The target was a hemerythrin-like domain-containing protein from Pseudomonadota, possibly one domain of a longer chain: MAYFTWSEELRVGNSFIDSDHQKLISLVNRLHDAMAQGHGKDILGKIFDELIRYTREHFTREEEHMQKIRYADFAAHKQEHDKLIKDVVDLQSKFNAGNGMLSVQVSGFLRNWLVNHIMKTDTKLASALQAA

The starting design was an antibody Fv, with residues numbered sequentially along each chain: VH: QVQLTESGPGLVAPSQSLSITCTVSGFSLTDNKMHWVRQPPGKGLEWLVVIYPDDSAKYNSALKSRLSISKDNSKSQVFLKMNSLQTDDTAMYYCARLLIEDYWGQGTTLTVSS VL: DIELTQSPATLSVTPGDSVSLSCRASQSVEIYLHWYQQKSHESPRLLIKYADTLESGIPSRFSGSGSGTDFTLSINSVETEDFGMYFCQQAASSPKTFGGGTKLEIK

Computed backbone of the complex, before any changes:
Amino acid sequence: MAYFTWSEELRVGNSFIDSDHQKLISLVNRLHDAMAQGHGKDILGKIFDELIRYTREHFTREEEHMQKIRYADFAAHKQEHDKLIKDVVDLQSKFNAGNGMLSVQVSGFLRNWLVNHIMKTDTKLASALQAA
Amino acid sequence: QVQLTESGPGLVAPSQSLSITCTVSGFSLTDNKMHWVRQPPGKGLEWLVVIYPDDSAKYNSALKSRLSISKDNSKSQVFLKMNSLQTDDTAMYYCARLLIEDYWGQGTTLTVSS
Amino acid sequence: DIELTQSPATLSVTPGDSVSLSCRASQSVEIYLHWYQQKSHESPRLLIKYADTLESGIPSRFSGSGSGTDFTLSINSVETEDFGMYFCQQAASSPKTFGGGTKLEIK
């Protein structure tokens, strides 16, 4: 049962960015579904670790492309990436401390974070990559 | 400050074509999707089309054969064209930027009448 | 096309009342359901995005809930500026569609 799936509303118009975003959405859904099914911390932790790893890889791909084209907003965009990573790692630490109620709020935070970043920030990057 | 302004012909005869322009300020069309939405008198809203920063577009399939969207990034203008107008195309036509920071123009009225 | 059915068609209330407006989708739209307000002679204004997220600048007396096919817009303690039309809109599937609206009017 999907928490939320990809919608064309979220499309930014760059193939690798849109593909990465679909994978991130899938990982958020897996985490949410595992919590709803009552899976233990080990299974939830593995899914959360994969989500963080893939998020870092996605941000690295974006930042490498931003540097290649000398993207004017690189510093501001990277700062947003760095803040989100810090927030997600902090949530992971709270989750690993065994707070089950915090776990439900984690998927809501990740959904809102992902949608806002896609719609505000990655749309601008996708446009700049297309023009390069 | 963000501003969207629609302009169009006002009154058009049946079977003719509509051309309306949305002029934007306060943000760039290279960074933002733009939508057209219409509202017939006394009725609800009907979504028509979105144009993406890369000039790709997605149309309401019920109207796709009659709709065309384009833009000029340097003039900050979005253009909507609709062919083969009928009286039930009479509506207020809005351009909008949706959801991120939601902005709508004031709308331009189209009346299709003989 | 996904049809959105809003009920009631009209809701007559006194300022200070709390109200709930319903939007039902013909198939699941998951969380891709947005709520708009439209006052007489004005353009629509976004209130709630993604079912439950309050748009910046919208008073906290507005809230949204639901997922899938059944959604609710709630207004806690209606104020005089709240009277007007309310539309739900889905963005899960193309074409994006709007509900027929609920008119909130003074009793």

The site joined the target's N-terminal loop, M1 to G13, with a helical surface that included R111 to S127. Residues labelled heavy or light belong to the antibody, and all others to the target. All structures and effects on binding were computed, not measured in a laboratory.

The variant combining heavy S56D, heavy I100G and light Y32R was predicted to bind more weakly than the starting design, which remained the reference. Heavy S56 had hydrogen-bonded to R11, heavy I100 had rested against M119 and K120, and light Y32 had lain along T5, S7 and L10. The variant could not be placed reliably, so the cause was uncertain, although glycine would remove a hydrophobic contact with the helix.

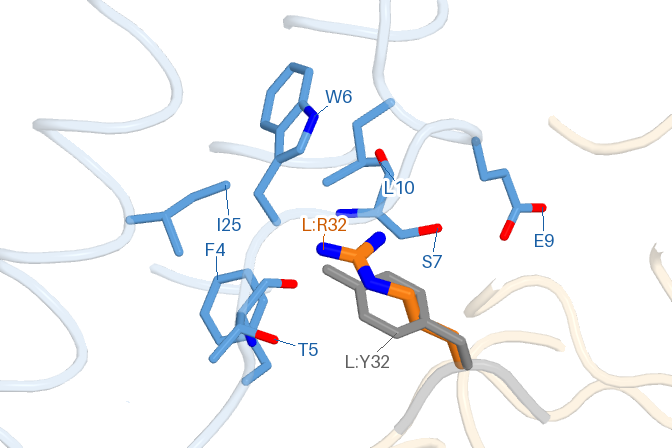
Light Y32R, laid onto the earlier design's pose near F4, T5, S7 and L10, with the old side chain gray, the new one orange and target residues blue. These views use one predicted model apiece and draw its polar contacts as dashes; the text counts only contacts that most of the models share.

Heavy K33H with light Y32Q seemed, in the prediction, to bind far more strongly, and became the reference. Heavy K33 had hydrogen-bonded to the E9 backbone, whereas histidine bonded to the R11 backbone and nestled against E9, R11 and M119, touching both loop and helix. Light Q32 kept the tyrosine's bond to the T5 backbone without its broad packing. Compact polar side chains may have fitted this loop better, but neither edit was tested alone.

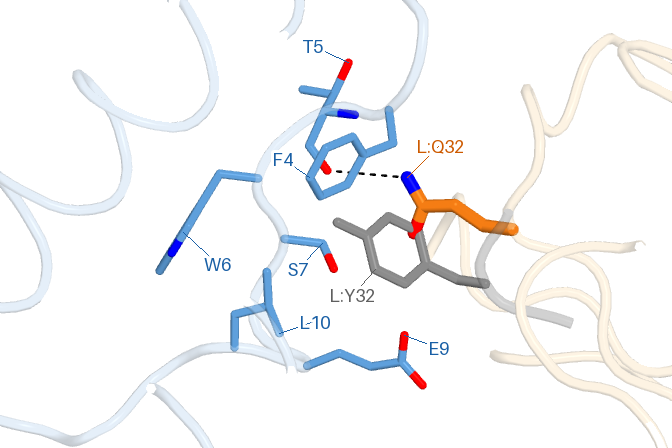
Light Y32Q beside F4, T5, S7 and L10.

With heavy D54A, heavy L99M and light D52Y, predicted affinity fell sharply, and the reference stood. Heavy D54 had formed a salt bridge with R11 and touched G13, heavy L99 had lain against E9, and light D52 had grazed R111. No dependable pose emerged. Removing two carboxylates near target arginines was a plausible, unproven cause.

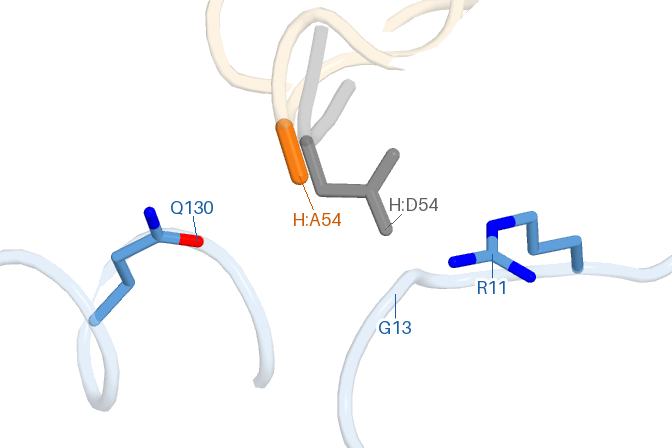
Heavy D54A, laid onto the earlier design's pose near R11, G13 and Q130.

The variant carrying heavy K58R and light I31V performed better in the model, and both edits were kept. Heavy K58 had scarcely reached E8, while arginine formed a salt bridge with it, despite approaching the like-charged R11. Light I31 had contacted Y3, F4 and R111; valine kept only Y3 but added a backbone-to-backbone hydrogen bond with it. The smaller side chain perhaps let the two main chains draw closer.

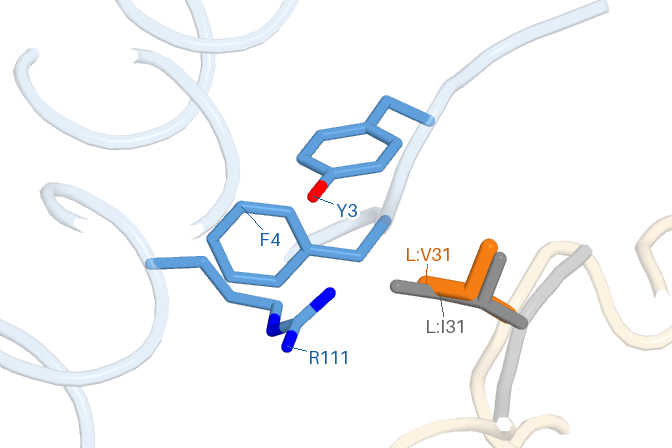
Light I31V beside Y3, F4 and R111.

Together, heavy D31N, heavy L99R and light T53Y amounted to a large predicted loss and were discarded. Heavy D31 had sat against T123 and K124, heavy L99 had brushed E9 and V115, and light T53 had hydrogen-bonded to R111. Without a trustworthy pose, the loss could not be assigned. The edits removed a negative charge beside K124 and introduced two bulky residues that may have crowded the helix.

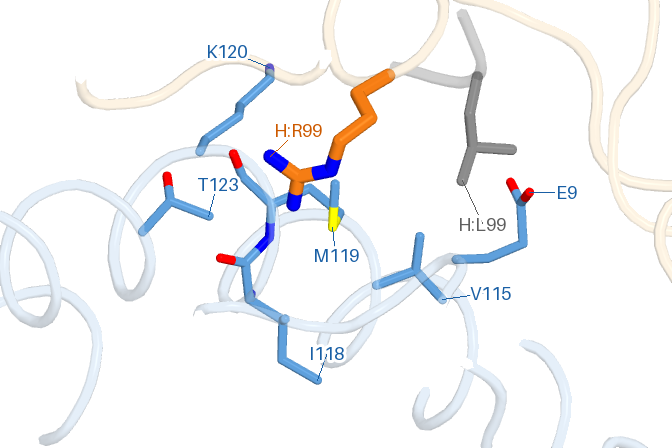
Heavy L99R, laid onto the earlier design's pose near E9, V115, M119 and T123.

For heavy R58K with light T53S, computed binding was essentially unchanged, and the reference was retained. The restored lysine lost the E8 salt bridge, while serine kept the threonine's hydrogen bond to R111 and added one to N112. Either the salt bridge mattered little or the serine compensated for it.

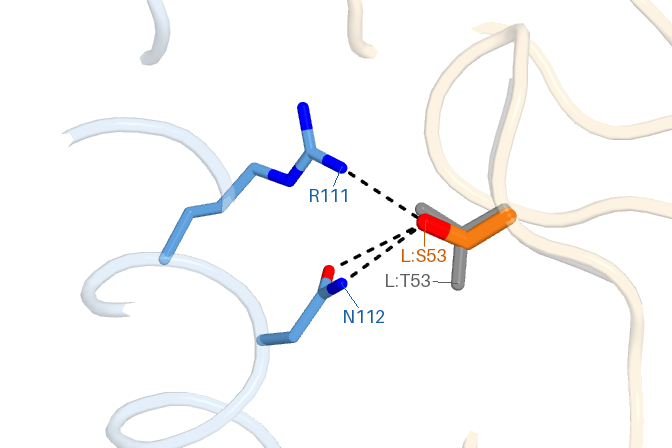
Light T53S beside R111 and N112.

When heavy Y52V and light E30N were assessed, predicted binding was far weaker, and neither was kept. Heavy Y52 had hydrogen-bonded to E8 and lain against E8 and R11. Light E30 had contacted A2, F4 and T5, bonding to both the backbone and side chain of T5. The variant's pose was uncertain, but shortening both residues probably loosened the hold on both ends of the target loop.

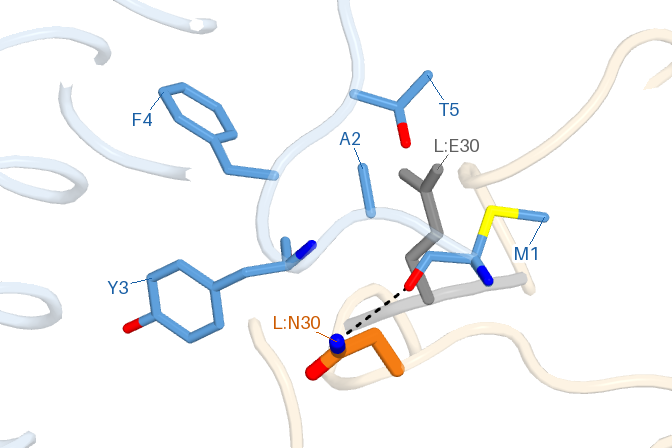
Light E30N beside A2, Y3, F4 and T5.

Heavy S56G, heavy I100F and light A92K together appeared to strengthen modelled binding, giving a new reference. Heavy I100 had touched V115, N116, M119 and K120, whereas phenylalanine confined itself to the hydrophobic V115 and M119. Heavy G56, like the serine, only skimmed R11, and light K92 made faint new contact with T5 and S7. An aromatic ring may have suited the nonpolar patch enough to offset a lost salt bridge between heavy E101 and K120, although its contribution was not isolated.

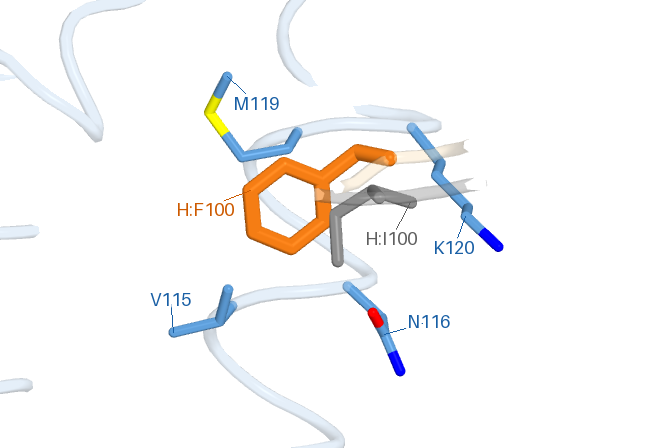
Heavy I100F beside V115, N116, M119 and K120.

With heavy A57P, light T53S and light K96Y, predicted affinity went down, leaving the reference in place. Light Y96 exchanged the lysine's salt bridge with E9 for a hydrogen bond to its backbone, and light S53 barely reached R111 and N112, to which threonine had been bonded. Heavy position 57 had no stable target contact as either residue.

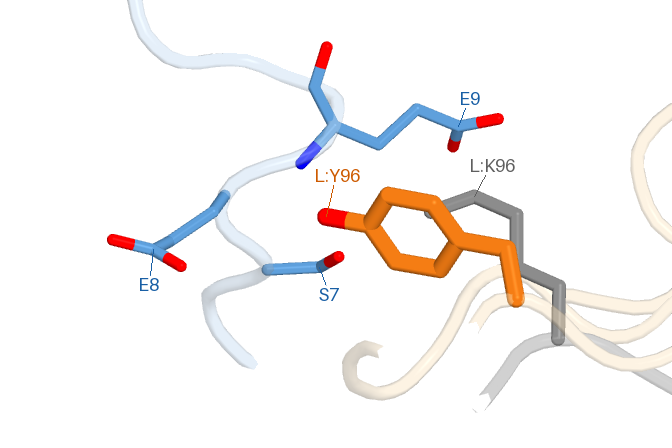
Light K96Y beside S7, E8 and E9.

The light A91L and K96Y variant performed on par with the reference in the model and was not adopted. Leucine kept the alanine's contact with E9 and added a backbone hydrogen bond to S7. Light Y96 gave up the salt bridge and only grazed E8 and E9, but light Y50 gained a hydrogen bond to E9, which may have compensated.

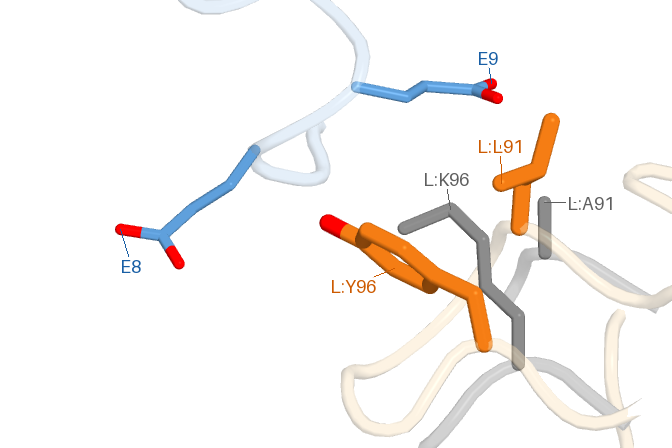
Light A91L and K96Y beside E8 and E9.

Heavy A57P with light K96Y came out as a predicted loss and was set aside. Tyrosine again traded the E9 salt bridge for a backbone bond, the proline made no lasting contact, and light E30 lost its packing against F4. The earlier decline therefore had not required light T53S.

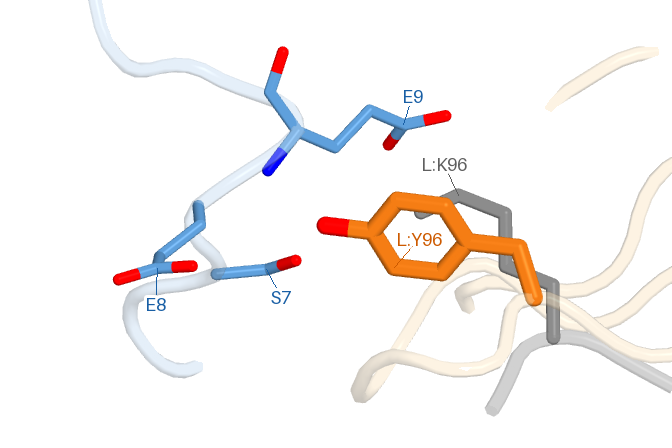
Light K96Y beside S7, E8 and E9.

For light T53S with light K96Y, computed binding held steady, and the reference stayed. Serine preserved the bonds to R111 and N112, while light Y96 and light H34 hydrogen-bonded to E9 in place of the salt bridge. This variant differed from the weaker triple variant only in lacking heavy A57P, which implicated the proline. Its direct contacts offered no explanation, but it may have strained the loop carrying heavy Y52, D54 and R58.

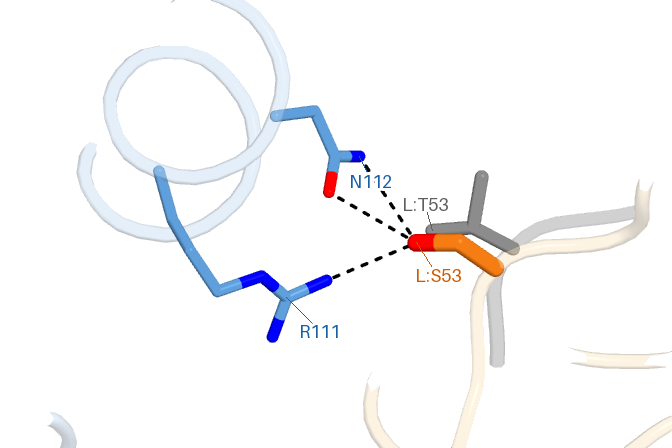
Light T53S beside R111 and N112.

Light T53S, A91L and K96Y in combination were predicted to bind about as well as the reference and were not carried forward. Serine bonded to R111 but not N112, leucine again bonded to S7 through its backbone, and tyrosine made only glancing contacts. New hydrogen bonds from light K92 to T5 and S7 possibly balanced the missing E9 salt bridge.

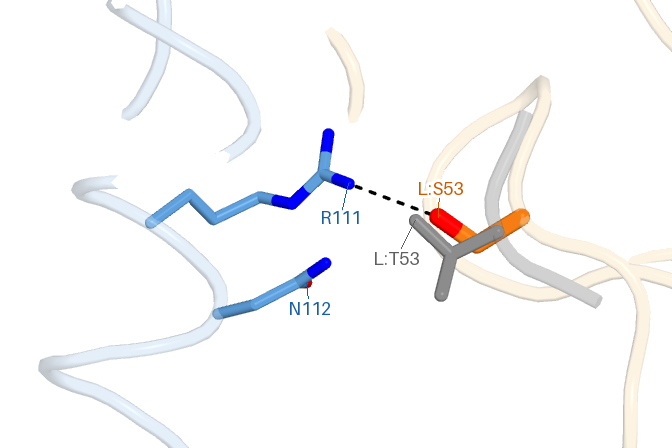
Light T53S beside R111 and N112.

Heavy D54E with light E30L and light Y50W seemed to bind less strongly in the prediction, so the reference stood. Heavy E54 preserved the R11 salt bridge, and light W50 extended the tyrosine's contacts with R111 and V115 to F4, E9 and L10. However, light L30 could not make the glutamate's hydrogen bonds to T5, and both the light V31 bond to Y3 and the light K96 salt bridge disappeared. Added packing apparently failed to replace these polar links.

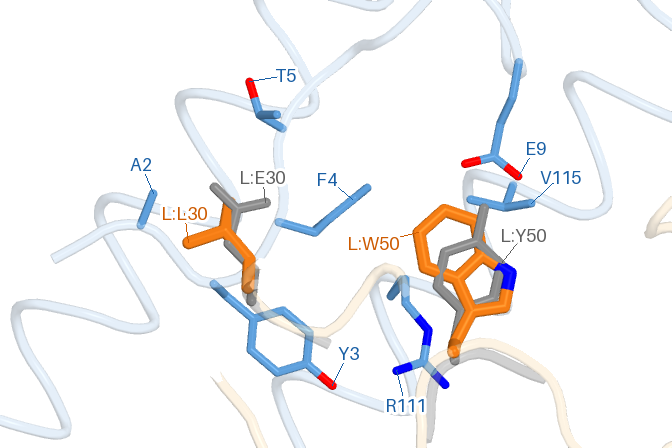
Light E30L and Y50W beside Y3, F4, T5, E9, R111 and V115.

The best design carried heavy K33H, S56G, K58R and I100F with light I31V, Y32Q and A92K. It had a confidently modelled interface and was predicted to bind far better than the start: VH: QVQLTESGPGLVAPSQSLSITCTVSGFSLTDNHMHWVRQPPGKGLEWLVVIYPDDGARYNSALKSRLSISKDNSKSQVFLKMNSLQTDDTAMYYCARLLFEDYWGQGTTLTVSS VL: DIELTQSPATLSVTPGDSVSLSCRASQSVEVQLHWYQQKSHESPRLLIKYADTLESGIPSRFSGSGSGTDFTLSINSVETEDFGMYFCQQAKSSPKTFGGGTKLEIK

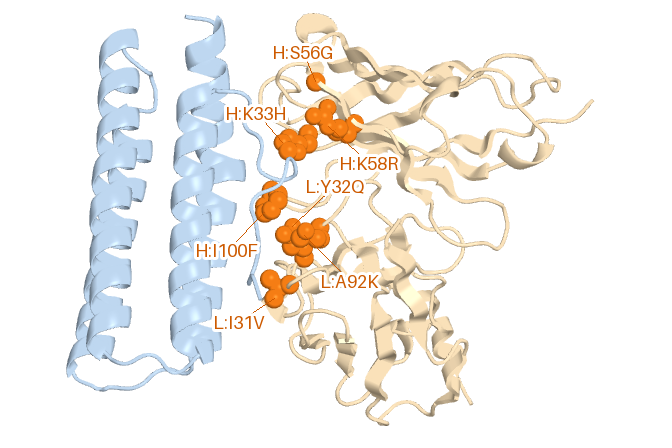
The final complex, with the target pale blue, the binder pale orange and side chains that differ from the start as orange spheres.

Overall, the predictions favored a binder that held the target's N-terminal loop by hydrogen bonds while covering the neighbouring helix. Light E30, V31 and Q32 supplied polar side chains and backbone bonding for Y3 to T5, heavy Y52 provided a ring and hydroxyl for E8 and R11, and heavy H33 spanned loop and helix. On the helix, V115 and M119 suited a large hydrophobic residue such as heavy F100, and R111 and N112 a small hydroxyl at light 53. Acidic residues at heavy 54, heavy 31 and light 52 complemented R11, K124 and R111, whereas the salt bridges from heavy R58 to E8 and light K96 to E9 appeared replaceable.

The predictions argued most clearly against proline at heavy 57. On the weaker evidence of combined edits, they also disfavored removing those acidic residues, replacing light E30, heavy Y52 or heavy L99, glycine at heavy 100, arginine at light 32, and larger aromatic residues at light 50, 52 or 53.